Scientist: What surface does this antibody Fv cover on its target, a bacterial pentapeptide repeat-containing protein?

The target: MNRQPQIFTSELYQLLRLGEIEEFNARIASGETINLQGANLRGSDLRGLDADNLDFTDAYFRQADLRGLDLRNCKLEGASIHNAHISGTYFPENISSAEIMMSLQYGTRMRCNK

The starting Fv: VH: QVQLVQSGAEVKKPGASVKVSCKAFGYTFIESLIHWVRQAPGQGLEWVGWIAILLDKARYAQKFQGRVTMTRDTSISTAYMELSRLRSDDTAVYYCARTDSEEWREMDSWGQGTMVTVSS VL: DIQMTQSPSSVSASVGDRVTIACQASQYINTLLNWYQQRPGKAPQLLIYASDELQSGVPSRFSGSGSGTDFTLTINSLQPEDFATYYCQQNYKNLSTFGGGTKLEIK

The predicted pose of the binder on its target:
């Protein structure tokens, strides 16, 4: 067992959990940074997120709404997406469709090809 | 242990305002949301709104928009709900409840309730 | 606002019985549905969160299921302390509403 979902005392993290995506994007664009490795994002409505260069290593997206997101330029090694909504979501090219489907169906941690 | 302690009962006339306090103990106050929920005598639970403590952001049920304000004072770990232009159908027990914004365990700790009576 | 319809509004049952309480949302809420128990004169207590996750300290005879719009709370082998009112509560997009409640009475 690698990690448990983590709770962060961070305004940026709480913005994601509350679905305040426009404000999150604006603050990242202004130069703020955040550590999202291992983050608990279960059930979060993330639609509209600018995910470029974000590090979601080992993050938990169980039941999150990821529809329409472009995740191709973020890190997703070890993340899980059990029962997430992924219609129209772009995943990084280094994650196979089998890894995505296993994680979606059974909550396994996705492995990235190098 | 987590504990939420609310201010005492209030008796108000129609048209007045009431401000109920909720003091938090036993956890890091800024990590949570505080919900406010009311229950009229013999009735079910009705959600009023929440405040995200760290962000100082609040969301209210549509029914209460324009009449309710939720605030907090982080220096004394206390959340407040103020309801204005009171009517007799605002008579209820008002609860505060905590949820960790990181978990789906919504309202996992509740205050003891504050009875607000609105009568002529 | 999302309307939550609970059924039945009341149920009579005996110790040892299995009881199922239903909750239906007026629109899709994923699994963002919680269940609370309220005993007379007391504040509510969380039983189940995220549709099927059991709160710490809650007996395993309680279980939840459902996603989308239709949810159930099941109590297996009722105990005397389980006679209370039960509420579902949705938290979709951080706006919440409660169901009307289900009163569970001893037969």

Colleague: It covers a helical patch near the N-terminus and neighbouring loops. Structures and outcomes here are computed, with no experiment behind them. H: and L: mark the binder's heavy and light chains, and unprefixed residues are the target's. Numbering is sequential along each chain.

Scientist: Will the target be bound less tightly after H:Leu54→Gln and H:Trp104→Tyr?

Colleague: Yes, less tightly, by prediction. Glutamine trades some of leucine's helix packing for hydrogen bonds to Gln14 and the Thr9 backbone. Tyrosine gives up tryptophan's contact with Arg42 and Gly43, and the salt bridge from H:Glu103 to Arg42 disappears. The new bonds apparently don't repay these losses.

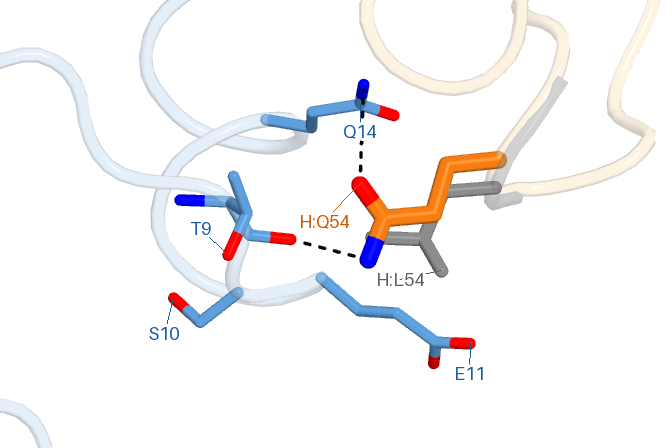
H:Leu54→Gln beside Thr9, Ser10, Glu11 and Gln14, with the old side chain gray, the new one orange and target residues blue. In every panel, a dashed line is a polar contact in that particular model; the text counts only contacts that most of the models share.

Scientist: Could L:Asp52→Glu and L:Lys93→Gly give the binder a tighter hold?

Colleague: No, the predicted hold stays similar. The aspartate only grazes Arg62, the lysine sits near the like-charged Arg47, and neither replacement makes a lasting contact. Removing that possible repulsion brings no evident gain.

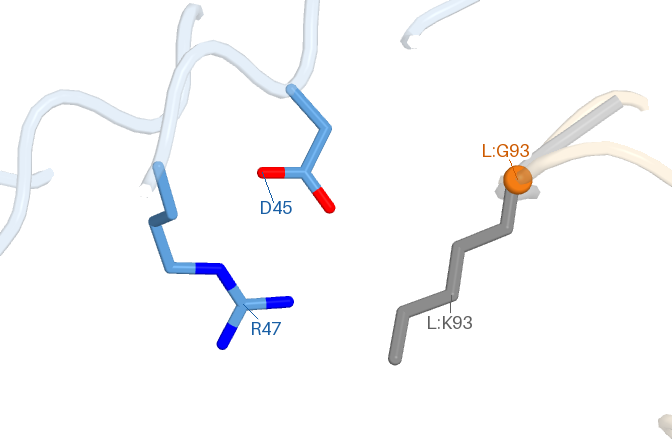
L:Lys93→Gly, shown with Asp45 and Arg47.

Scientist: After H:Glu31→Asp and L:Tyr28→Thr, does the binder attach better?

Colleague: No, it is expected to attach about as before, so the start remains the running best. The shorter side chains lose hydrogen bonds and packing with Thr9 and His85 respectively, which suggests those contacts are dispensable.

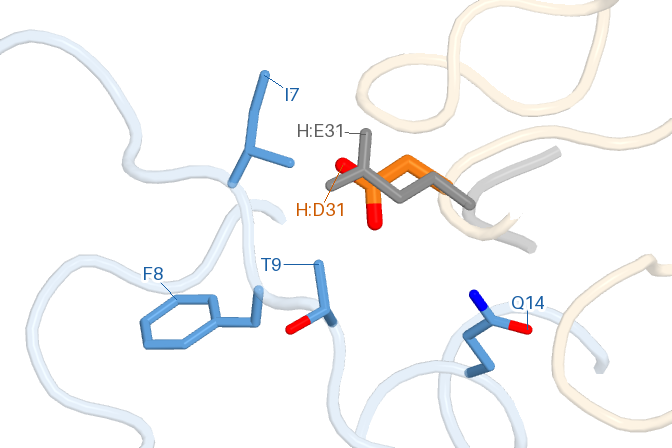
H:Glu31→Asp, shown with Ile7, Phe8, Thr9 and Gln14.

Scientist: Is the mutant with H:Arg59→Tyr and H:Glu102→Leu affinity-enhancing, affinity-reducing or neutral?

Colleague: Affinity-enhancing in the prediction, and it becomes the running best. Tyrosine replaces the salt bridge to Glu20 with a hydrogen bond and rests against Leu18. As the pose shifts, leucine leaves glutamate's partners, Ile7 and Asn40, for Tyr13, Gln14 and Arg17. More nonpolar contact along the helix may explain the gain, though either mutation could be responsible.

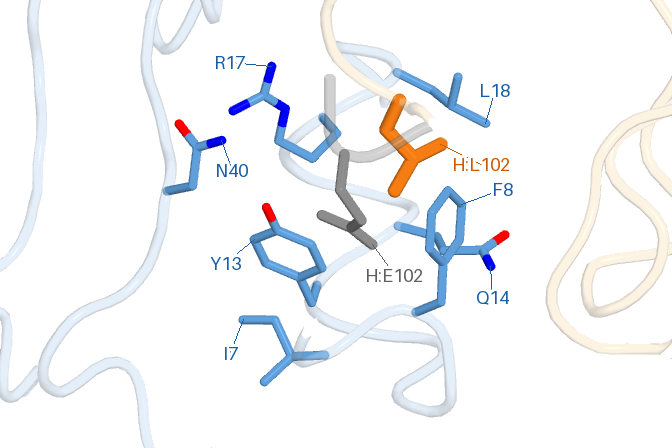
H:Glu102→Leu, shown with Ile7, Tyr13, Gln14, Arg17 and Asn40.

Scientist: What happens to binding when that design carries H:Tyr59→Arg and H:Arg105→His?

Colleague: Predicted binding deteriorates. Arginine recovers the Glu20 salt bridge but sacrifices tyrosine's contact with Leu18, while histidine loses a hydrogen bond to the Arg17 backbone. Either loss could matter.

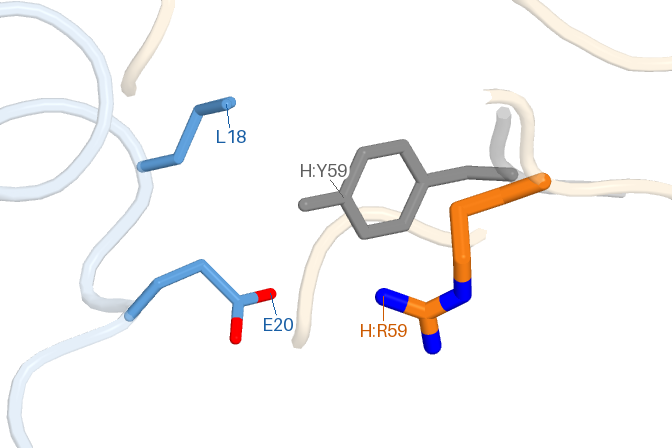
H:Tyr59→Arg, shown with Leu18 and Glu20.

Scientist: Will the target be bound less tightly after H:Ala52→Phe, H:Glu103→Gln, H:Arg105→Val and L:Lys93→Arg?

Colleague: Yes, far less tightly in the model. Glutamine cannot keep the salt bridge to Arg42, and valine drops the bond to the Arg17 backbone. L:Arg93 pairs with Asp45 just as lysine does. Phenylalanine presses against Gln14 and Leu18, but the pose moves and H:Leu54 and H:Leu55 each lose some packing, so the ring may be too bulky.

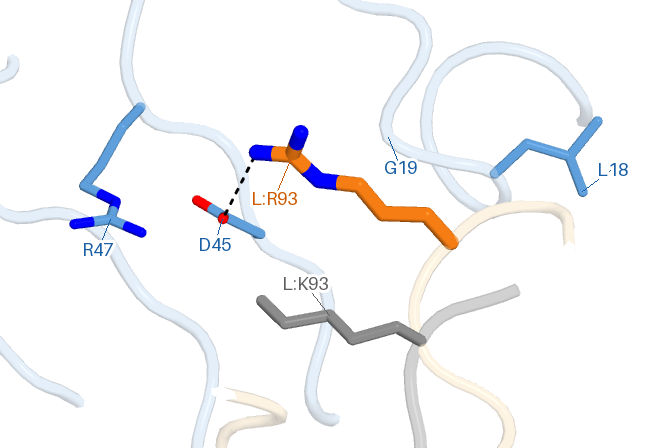
L:Lys93→Arg, shown with Asp45 and Arg47.

Scientist: Could H:Ser101→Ile and L:Asn30→Pro tighten the hold?

Colleague: No, the modelled hold stays similar, and neither is kept. Unlike serine, isoleucine engages the helix, lying against Gln14 and Arg17. However, H:Leu102 loses those same partners in the shifted pose, and proline forfeits a hydrogen bond to Gln63. Gains and losses may cancel.

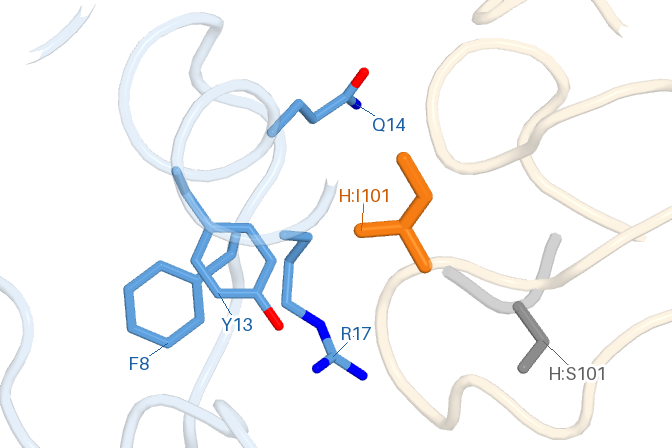
H:Ser101→Ile, shown with Tyr13, Gln14 and Arg17.

Scientist: Does the binder attach better with H:Leu55→His, H:Lys57→Asn, H:Trp104→Asp and H:Asp108→Thr?

Colleague: No, it is predicted to attach far less well. Its placement is too uncertain to read new contacts. In the running best, H:Leu55 covers Glu11, Gln14 and Leu15, and H:Lys57 forms a salt bridge with Glu23, while the other two make little or no contact. Losing that packing and charge pairing is a plausible cause.

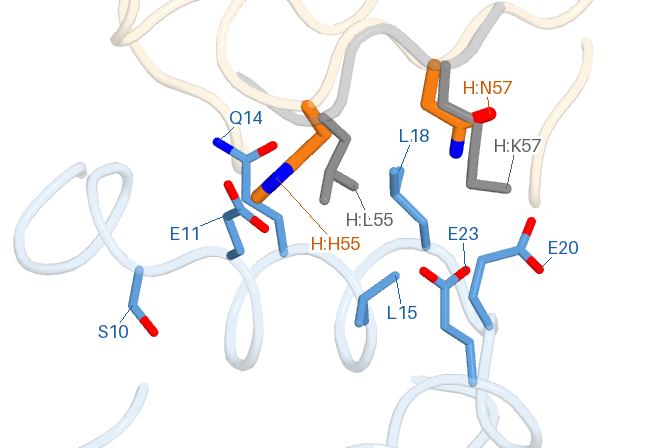
H:Leu55→His and H:Lys57→Asn overlaid on the earlier design's pose, with Glu11, Gln14, Leu15, Glu20 and Glu23.

Scientist: How would you classify the mutant with H:Tyr59→Arg, H:Leu102→Glu, H:Trp104→Val and H:Arg105→His?

Colleague: Affinity-reducing, as computed. Arginine pairs with Glu20, glutamate bonds to Asn40, and valine reaches Arg17 and Leu18 in an altered pose. Gone are tyrosine's packing on Leu18, leucine's on Gln14 and Arg17, and the bond from H:Arg105 to the Arg17 backbone. Those losses may outweigh the additions.

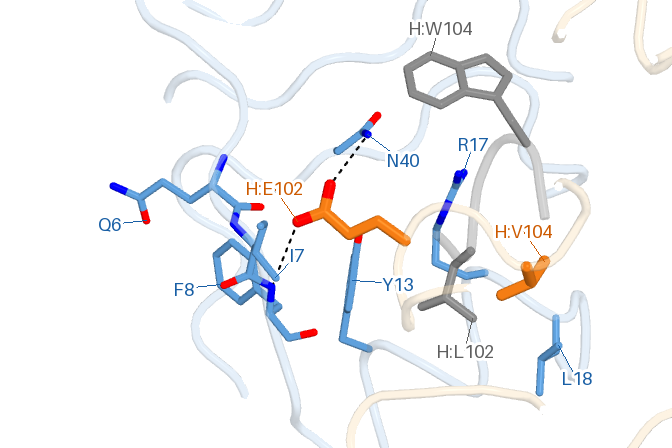
H:Leu102→Glu and H:Trp104→Val, shown with Tyr13, Arg17, Leu18 and Asn40.

Scientist: What happens with H:Tyr59→Arg, H:Ser101→Ile, H:Leu102→Gln and L:Tyr92→Thr?

Colleague: Predicted binding improves, making this the running best. Isoleucine adds packing against Gln14 and Arg17, while glutamine leaves leucine's spot to touch Phe8. Both form backbone hydrogen bonds with Arg17, and H:Trp104 settles against it too. Arginine regains the Glu20 salt bridge, H:Glu103 loses its own with Arg42, and L:92 has no stable contact either way. Since H:Ile101 brings no net gain in the earlier mutant, its value may depend on its neighbours.

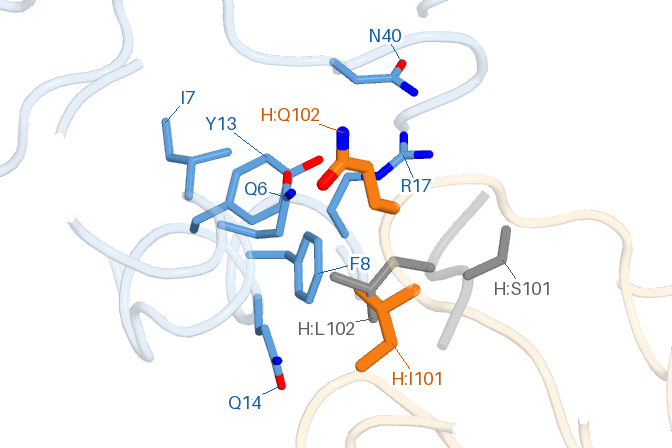
H:Leu102→Gln and H:Ser101→Ile, shown with Phe8, Gln14, Arg17 and Asn40.

Scientist: Will the target be bound less tightly after H:Glu31→Lys and H:Arg59→Gln?

Colleague: No, more tightly by prediction, and both carry forward. Where glutamate only brushes Gln14, lysine lies against Phe8, as H:Thr28 now does too. Glutamine gives up the Glu20 salt bridge, and H:Ile101 extends to Leu18. Lysine's long chain suits an aromatic ring, though its effect isn't isolated here.

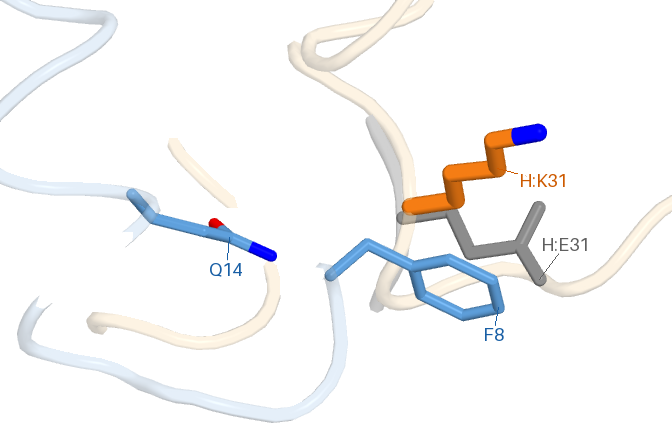
H:Glu31→Lys, shown with Phe8 and Gln14.

Scientist: Could H:Lys31→Phe, H:Leu55→Val, H:Ile101→Tyr and L:Asn30→Leu give a tighter hold?

Colleague: No, a far looser predicted hold. Valine and tyrosine keep their predecessors' partners, and leucine adds packing against His85. Phenylalanine sits on Ile7 and Thr9 instead of Phe8, which H:Thr28 also loses. Uncovering Phe8 may hurt, but the contacts don't fully explain so large a drop.

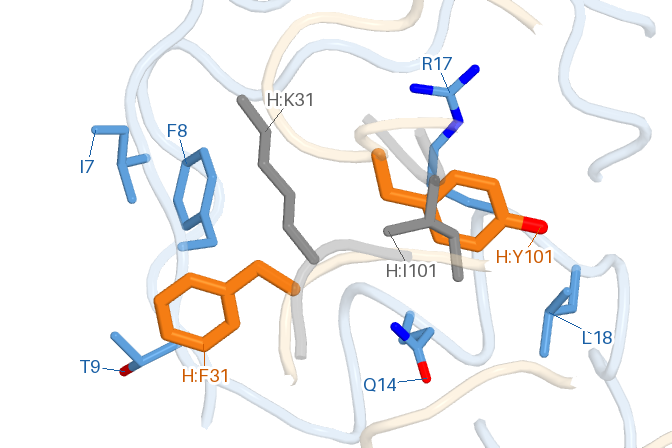
H:Ile101→Tyr and H:Lys31→Phe, shown with Ile7, Phe8, Thr9, Gln14, Arg17 and Leu18.

Scientist: Does the binder attach better after H:Ile30→Val, H:Lys31→Leu, H:Leu33→Phe and L:Asn30→His?

Colleague: No, far less well in the model. Valine keeps the backbone bond with Gln14, phenylalanine stays on Leu18, and histidine gains a hydrogen bond to His85. But H:Leu31 meets Thr9 instead of Phe8, and H:Ile101 loses its packing against Arg17. The His85 contact seems a poor substitute.

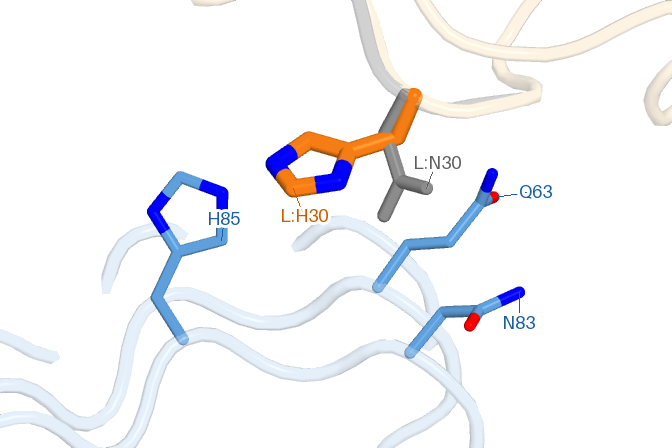
L:Asn30→His with Gln63, Asn83 and His85, the old binder overlaid on the new pose.

Scientist: How do you classify H:Leu33→Phe with H:Leu54→Gln, H:Trp104→Leu and L:Asn30→Ser?

Colleague: Strongly affinity-reducing, by prediction. Phenylalanine touches Gln14 as well as Leu18, and glutamine again exchanges packing for hydrogen bonds. H:Leu104 meets Arg42 and Gly43 rather than Arg17 and Leu18, while serine, like asparagine, only skims the target. The pose shifts and contact with Phe8 is lost, suggesting a disturbed fit along the helix.

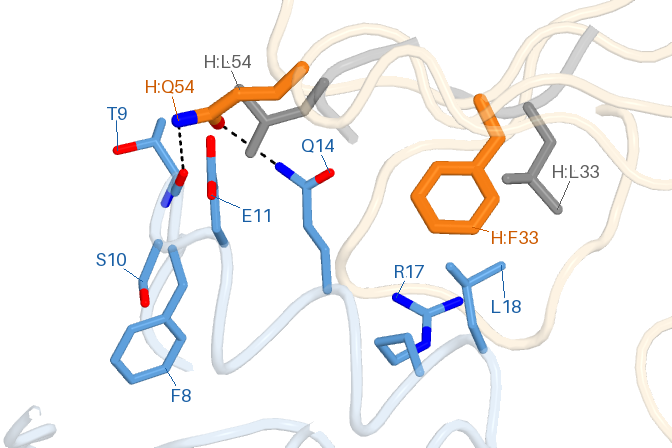
H:Leu54→Gln and H:Leu33→Phe, shown with Thr9, Glu11, Gln14 and Leu18.

Scientist: What happens to binding with H:Ile30→Val and H:Ala52→Leu?

Colleague: It is predicted to deteriorate sharply, and no reliable pose emerges. In the running best, H:Ile30 bonds to Gln14 through its backbone, which valine can also do, and alanine just grazes Leu18. Crowding at H:52 would fit both this leucine and the earlier phenylalanine, but remains an inference.

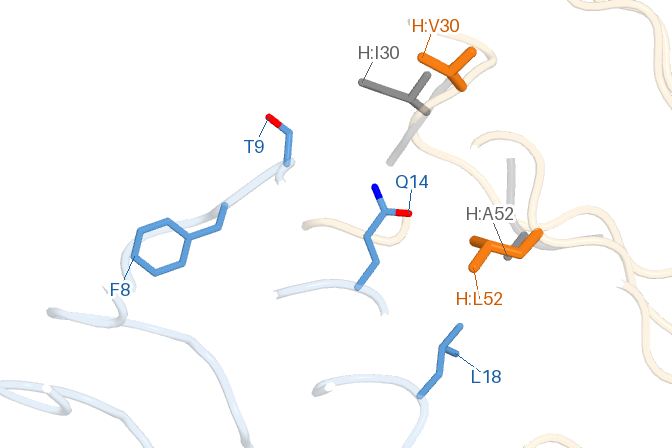
H:Ile30→Val and H:Ala52→Leu, shown with Phe8, Thr9, Gln14 and Leu18.

Scientist: Which design is best overall?

Colleague: The one carrying H:Glu31→Lys, H:Arg59→Gln, H:Ser101→Ile, H:Glu102→Gln and L:Tyr92→Thr. Its interface is confidently modelled, and its predicted binding is far better than the start's.

Its sequence: VH: QVQLVQSGAEVKKPGASVKVSCKAFGYTFIKSLIHWVRQAPGQGLEWVGWIAILLDKAQYAQKFQGRVTMTRDTSISTAYMELSRLRSDDTAVYYCARTDIQEWREMDSWGQGTMVTVSS VL: DIQMTQSPSSVSASVGDRVTIACQASQYINTLLNWYQQRPGKAPQLLIYASDELQSGVPSRFSGSGSGTDFTLTINSLQPEDFATYYCQQNTKNLSTFGGGTKLEIK

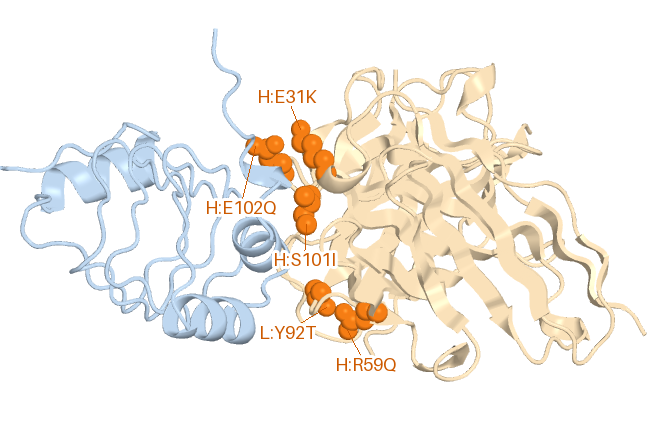
The final complex, with the target pale blue, the binder pale orange and side chains that differ from the start as orange spheres.

Scientist: What does this target want from a binder?

Colleague: The predictions favor heavy-chain packing along the helix from Phe8 to Leu18, although no mutation appears alone. That means H:Thr28 and a long H:Lys31 on Phe8, leucines at H:54 and H:55 over Glu11 and Gln14, and nonpolar H:Leu33 and H:Trp50 on Leu18. Around Arg17 they favor aliphatic H:Ile101, uncharged H:Gln102 and aromatic H:Trp104, supported by backbone hydrogen bonds. A positive H:Lys57 complements Glu23.

They disfavor combinations that enlarge H:Ala52 or H:Leu33, make H:54 or H:55 polar, replace H:Trp104 or H:Arg105, or uncover Phe8. The salt bridges to Glu20 and Arg42, and light-chain contact with His85, appear expendable.